Researcher: The target is a plasmid stabilization system protein from Methanomicrobiales. The site spans a helical face and a neighbouring strand near the N-terminus.

Target sequence: MTFAVLFRQSAADFLHSLPEKSQRIITAKLAILRIDPYPGSGGDKERLNTDDTEVFRLHIGRTFTAIYLIHTDRNRVEITHLMTIEQAHKRYGRL

Starting nanobody: EVQLVESGGGLVQPGGSLTLSCAASGSTSSIVYTAWYRQAPGKKRELVAGISFSGSTNYMDSVKGRFTISRDNAKNSVYLQMNSLRAEDTAVYYCAAISQTGGIILPLYWGQGTLVTVSS

Structure prediction before any mutation:
Amino acid sequence: MTFAVLFRQSAADFLHSLPEKSQRIITAKLAILRIDPYPGSGGDKERLNTDDTEVFRLHIGRTFTAIYLIHTDRNRVEITHLMTIEQAHKRYGRL
Amino acid sequence: EVQLVESGGGLVQPGGSLTLSCAASGSTSSIVYTAWYRQAPGKKRELVAGISFSGSTNYMDSVKGRFTISRDNAKNSVYLQMNSLRAEDTAVYYCAAISQTGGIILPLYWGQGTLVTVSS
């Protein structure tokens, strides 16, 4: 089973503001979410603790973090936020 | 804007080997991930192996140690070397590519498939 991966506009804007090499690194990592968006033994995907929503975080190297939702009824992954690790620490504290 | 053409399928005896090829054309510089999937009769399509543009690879557990995915950037081609083939490897094998095109979607492209039959 495969999932579509879509970007919320603000996440797409962040992605497209980066150098082309960074865009390719990020999208290559996000491509894995089309195949397996759920956390596993690898530790780079993490469910954030919310009771009623499937909100997840993907670490991308040591530089970026993506926040995403899984819409299982439509086989879709929505990237809601894309940011640097530094920005994530400011917004969420140490995660 | 990416076209994928698989080749190399055929009939082989158990324990034998085959090499599948996936030739890409069109906007090949946009490809960030290429994978082989397979679909046996009456089963869902499943990921077999994948390779990122940076060379990182992944494999399903049942093929680890027997199959090897590789890339030749000069030929815009991805290969699947299949060794120690078993009857359960019988399937149509599909090449798939995921591209980054600057939009809000990561497009997924499929080849036509190539049949691998492992039978004594």

Modeller: Every structure and outcome here comes from computation, not measurement. Numbering is sequential along each chain, rather than by an antibody scheme, and all mutations are in the binder.

Researcher: The start has no reliable pose, so its contacts are unknown. Does N58R/I105E, in CDR2 and CDR3, leave binding better or worse?

Modeller: Better, by prediction, making this the best design so far. R58 grazes target I32, and E105 grazes target V5 and F7. Such light contacts don't explain the gain or show which mutation matters.

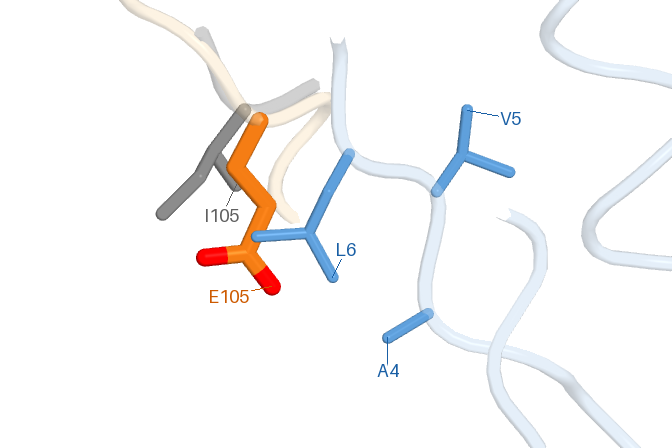
I105E near target A4, V5 and L6, with the old side chain gray, the new one orange and target residues blue. Each close-up shows one of several predicted models, with close polar atoms joined by dashes; the text follows the consensus of the predictions, so the two can differ.

Researcher: Building on that, evaluate R58F/G102S. R58 brushes target I32, and G102 in CDR3 has a backbone hydrogen bond to target H16.

Modeller: There is no discernible effect on predicted affinity, so neither mutation is kept. F58 finds no steady contact and S102 only skims target H16. Binder T101 takes over the backbone bond, which may compensate.

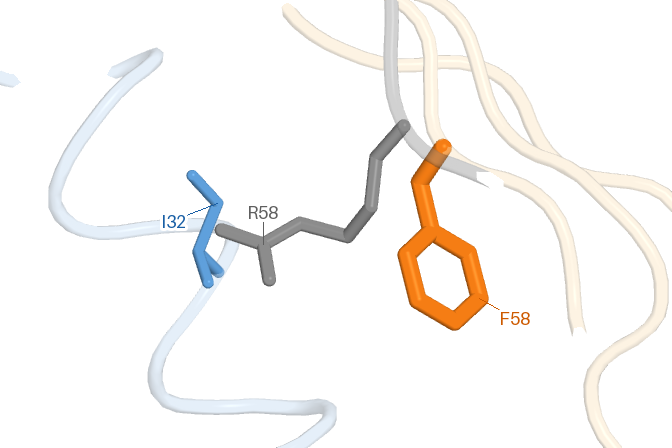
R58F beside target I32.

Researcher: Is binding diminished by I98D/Q100L in CDR3? I98 rests against target A31 and R34, and Q100 against target T27.

Modeller: Yes, predicted binding is greatly diminished, and no reliable pose remains. Burying aspartate's charge where isoleucine sat is a plausible cost, though I can't separate it from Q100L.

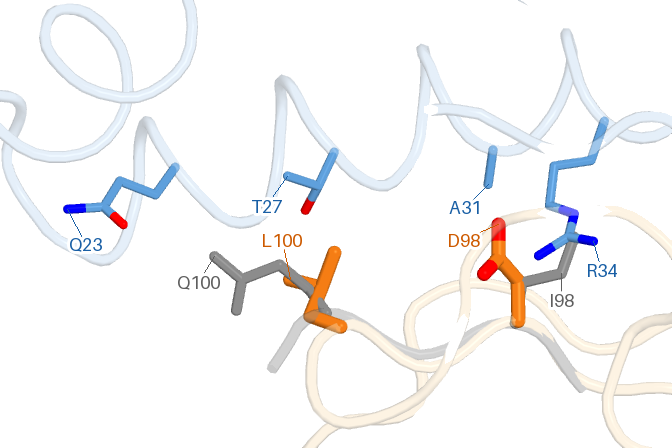
I98D/Q100L overlaid on the earlier pose, with target Q23, T27, A31 and R34.

Researcher: With Y33F/L108R, does the binder hold on any differently? Y33 in CDR1 covers target A31, I32 and I35; L108 in CDR3 meets target T2 and R34.

Modeller: Yes, its modelled hold is far weaker, with no settled pose. Arginine may repel target R34, and losing the tyrosine hydroxyl could also matter.

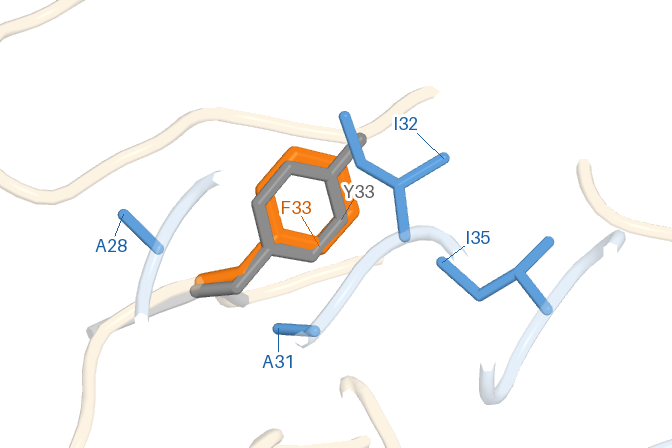
Y33F overlaid on the earlier pose, with target A28, A31, I32 and I35.

Researcher: Does S52F/Q100N improve binding? S52 in CDR2 just reaches target A28, while Q100 lies against target T27.

Modeller: No, it is predicted to bind worse. F52 packs against target A28 and I32, N100 keeps target T27 and hydrogen-bonds to Q23, and binder Y37 gains target I35. However, binder L108 and W110 both leave target T2, suggesting a shift that costs more than the new contacts provide.

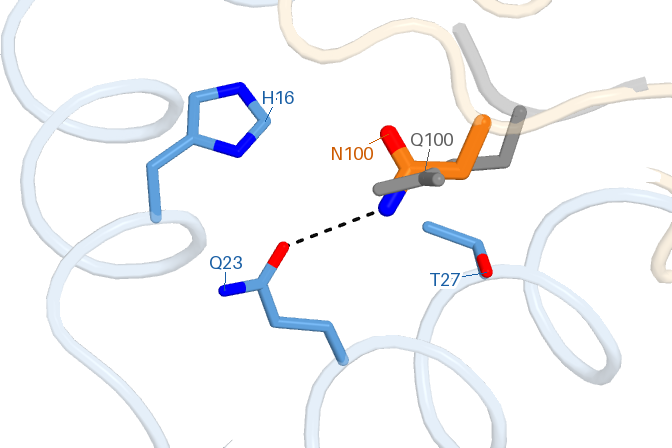
Q100N with target H16, Q23 and T27.

Researcher: Tell me whether Y33W alone is better or worse. The tyrosine sits on target A31, I32 and I35.

Modeller: Worse, in the prediction. W33 retains target A31 and I35 but loses I32, and binder W110 comes off target T2. The larger ring probably fits this hydrophobic patch less well.

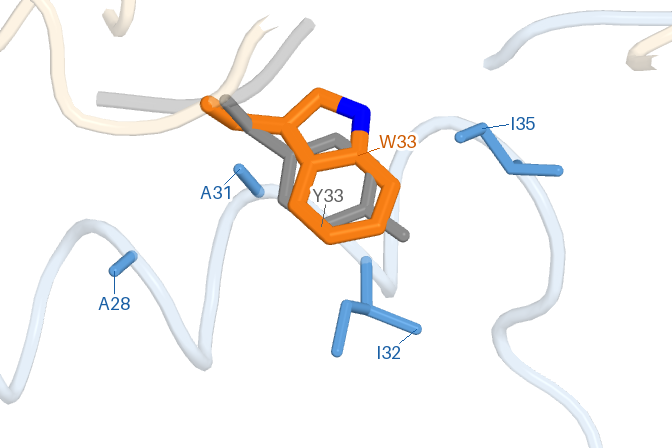
Y33W with target A28, A31, I32 and I35.

Researcher: Evaluate Y33L/L106F. Y33 covers that same patch. L106 in CDR3 nestles among target V5, F7, T27 and L30, with backbone hydrogen bonds to target R34 and the V5 backbone.

Modeller: Predicted affinity decreases sharply, leaving no dependable pose. Leucine may cover less surface than tyrosine, while phenylalanine may crowd its neighbours; either could be responsible.

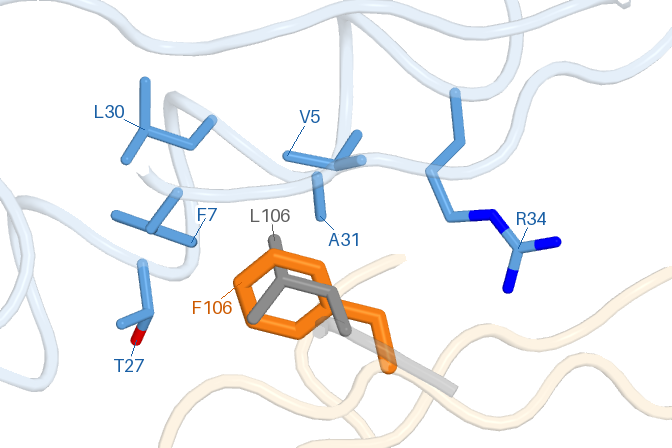
L106F among target V5, F7, T27, L30, A31 and R34.

Researcher: Is binding diminished with E105L/L106R? E105 lightly touches target V5 and F7, and L106 occupies the hydrophobic pocket they help line.

Modeller: Yes, severely, by prediction, and the binder cannot be placed with confidence. Arginine's charge would be costly to bury in that pocket, though E105L may contribute too.

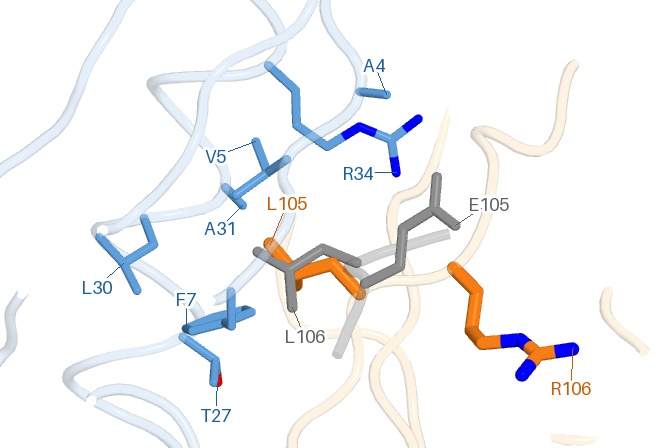
E105L/L106R with target V5, F7, T27, L30 and R34.

Researcher: If we swap in F53L/L106Y, does the hold change? F53 in CDR2 lies across target R24, I25 and A28, and L106 fills its pocket.

Modeller: Yes, the expected hold is much weaker, with no convincing pose. Removing a broad ring from the target helix could hurt, as could forcing a polar-tipped ring into the pocket.

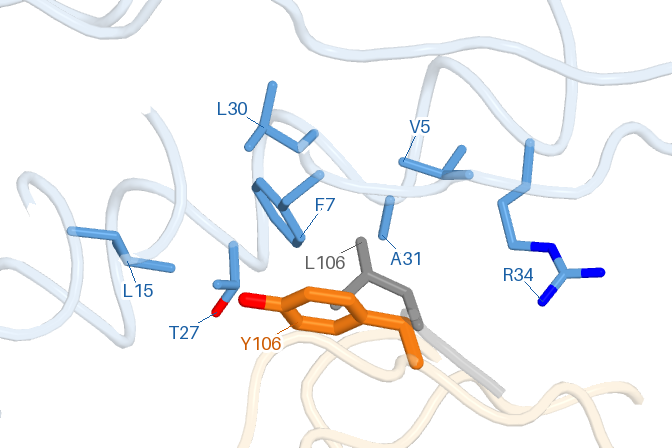
L106Y overlaid on the earlier pose, with target V5, F7, L15, T27 and L30.

Researcher: Does L106F by itself help, replacing the leucine between target V5, F7, T27 and L30?

Modeller: No, computed binding is far worse, and no reliable pose emerges. This mutation alone is enough to do the damage. Both residues are hydrophobic, so the pocket seems to select for size and shape as well.

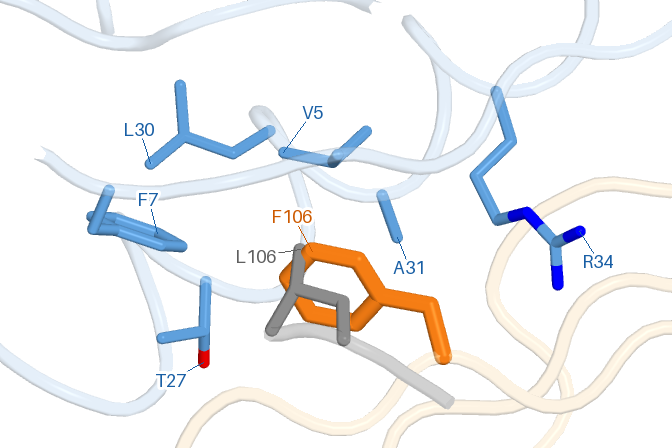
L106F with target V5, F7, T27, L30, A31 and R34.

Researcher: Is G102R/I104V in CDR3 better or worse than the best design so far? G102 has its backbone bond to target H16, and I104 pairs backbone to backbone with target F7.

Modeller: Better, as modelled, and both mutations carry forward. V104 keeps the pairing, while R102 only grazes target H16. Binder T101 gains a backbone bond to that histidine, and binder Q100 now hydrogen-bonds to target E20 and leans on R24. The loop may seat more snugly, but neither mutation can take sole credit.

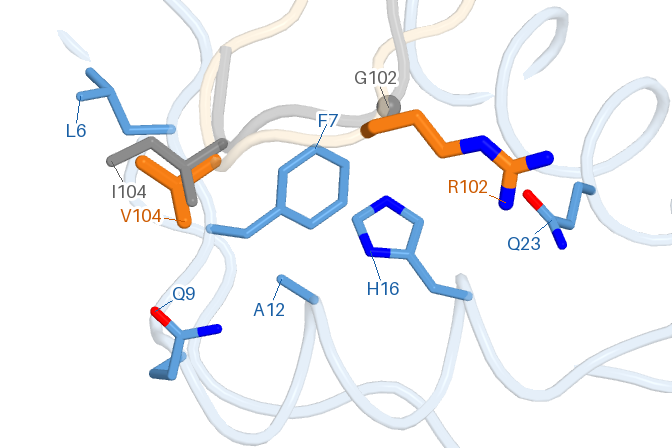
G102R/I104V with target L6, F7, Q9, A12, H16 and Q23.

Researcher: How does Q100D affect affinity? The glutamine now bonds to target E20 and lies along R24 and T27.

Modeller: Predicted affinity decreases greatly. D100 forms a salt bridge with target R24, but glutamine's contacts disappear, as does the bond from binder T101 to target H16. Aspartate is probably too short to span this surface, and target E20 may repel it.

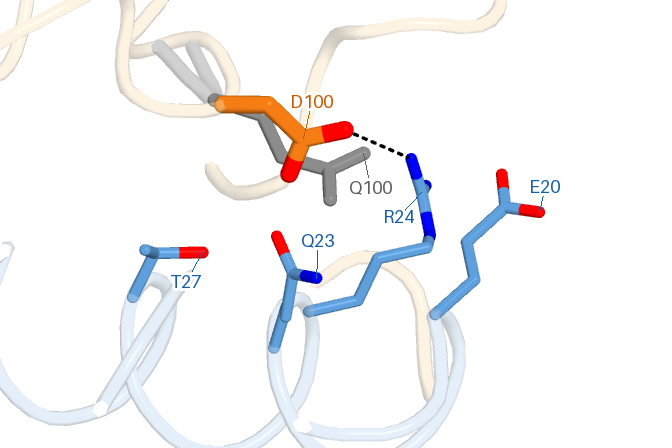
Q100D with target E20, Q23, R24 and T27.

Researcher: Is binding diminished by Q100M, starting from those same glutamine contacts with target E20, R24 and T27?

Modeller: No, predicted binding is enhanced, and this becomes the best design so far. M100 lies along target Q23, R24 and T27, although the E20 bond goes and binder L47 leaves target I35. A long, flexible, nonpolar side chain probably suits the carbon-rich portions of these polar residues.

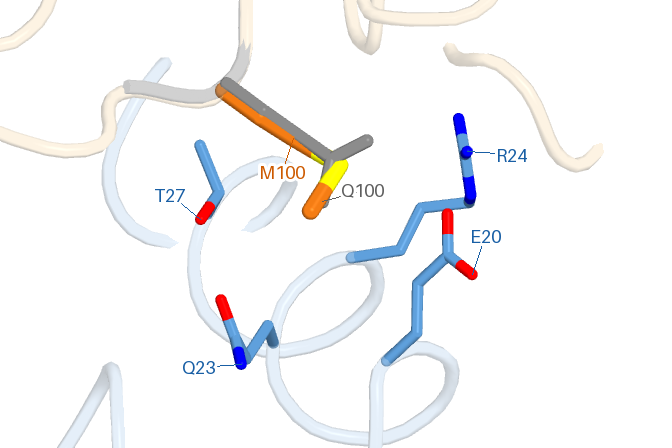
Q100M with target E20, Q23, R24 and T27.

Researcher: Does V32T/R102L hold on any differently? V32 in CDR1 sits against target T27 and A28, and R102 skims target H16.

Modeller: Yes, it is predicted to lose much of its hold, with no trustworthy pose. Threonine resembles valine in shape but may bury an unpartnered hydroxyl. A cost from R102L is also possible.

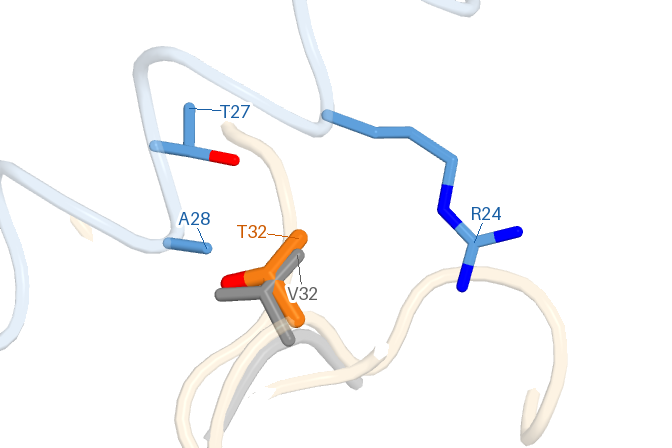
V32T with target R24, T27 and A28.

Researcher: Does R58V/E105L make it bind better? R58 brushes target I32, and E105 now rests on target L6.

Modeller: No, modelled binding is far worse. V58 has no steady contact, L105 still meets target L6, and binder L47 regains target I35. These contacts don't explain so large a drop.

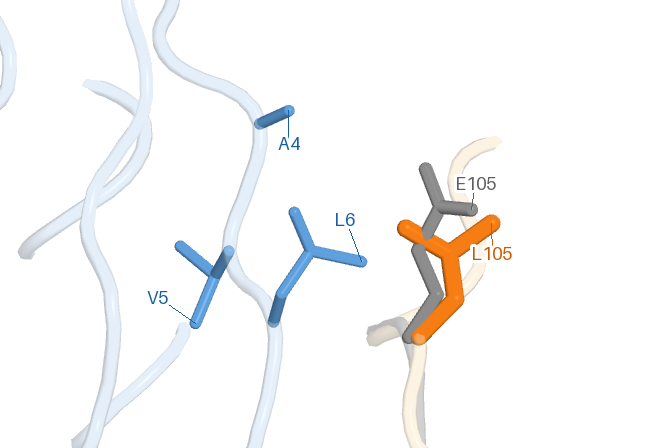
E105L with target A4, V5 and L6.

Researcher: Does I31T/P107K leave binding better or worse? I31 in CDR1 just reaches target R24, and P107 in CDR3 just reaches target R34.

Modeller: Far worse, by prediction. Both light contacts persist, but target R24 loses its backbone bond from binder S29 and its packing with M100, and binder T101 loses its bond to target H16. The original residues may support the loop shapes, and lysine may also repel target R34.

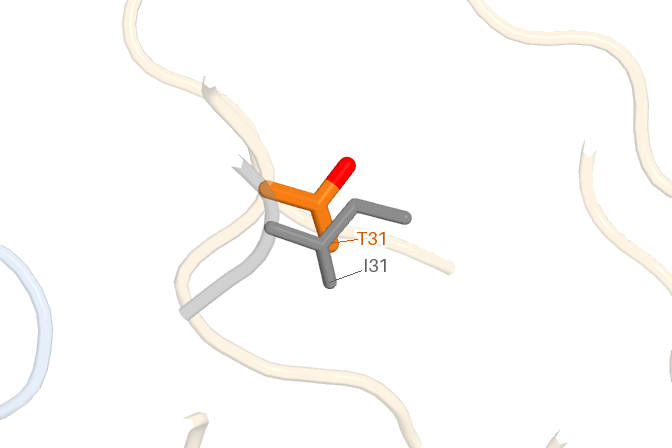
Close-up of I31T in the binder.

Researcher: Evaluate V32Y/Y33I. V32 contacts target T27 and A28, and Y33 covers target A31, I32 and I35.

Modeller: Expected affinity falls steeply, and the pose becomes uncertain. Tyrosine may be too bulky at 32, while isoleucine may lack the reach needed at 33.

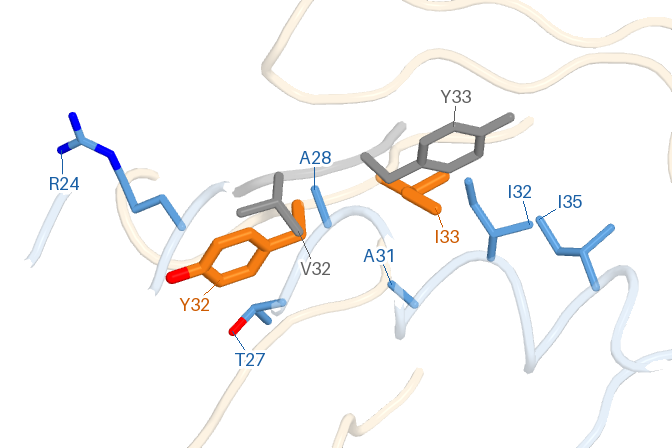
V32Y/Y33I with target R24, T27, A28, A31, I32 and I35.

Researcher: Which design ranks best overall?

Modeller: The one carrying N58R/Q100M/G102R/I104V/I105E. Its predicted binding is far better than the start's, with moderate confidence in the interface.

Its sequence: EVQLVESGGGLVQPGGSLTLSCAASGSTSSIVYTAWYRQAPGKKRELVAGISFSGSTRYMDSVKGRFTISRDNAKNSVYLQMNSLRAEDTAVYYCAAISMTRGVELPLYWGQGTLVTVSS

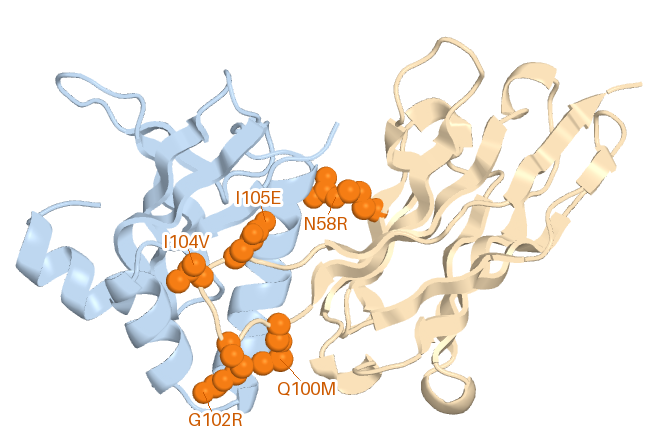
The whole final complex, target pale blue and binder pale orange, with side chains that differ from the start as orange spheres.

Researcher: What does this target want from a binder?

Modeller: The predictions favor a CDR3 that pairs with the target strand, joining the backbones of binder V104 and L106 to target F7 and V5. The clearest side-chain preferences, from single mutations, are leucine over phenylalanine at 106, tyrosine over tryptophan at 33, and methionine over glutamine or aspartate at 100.

Paired mutations suggest, less firmly, keeping compact V32, aromatic F53 and aliphatic I98 and L108 against the target, along with I31, P107, R58 and E105 at the binder's margins. Framework residues Y37, R45 and W110 meet the target's N-terminus.

The predictions argue against extra bulk in snug positions, charge in hydrophobic contacts and a short acid at 100. A new salt bridge or added packing can come with weaker predicted binding when contacts elsewhere are lost.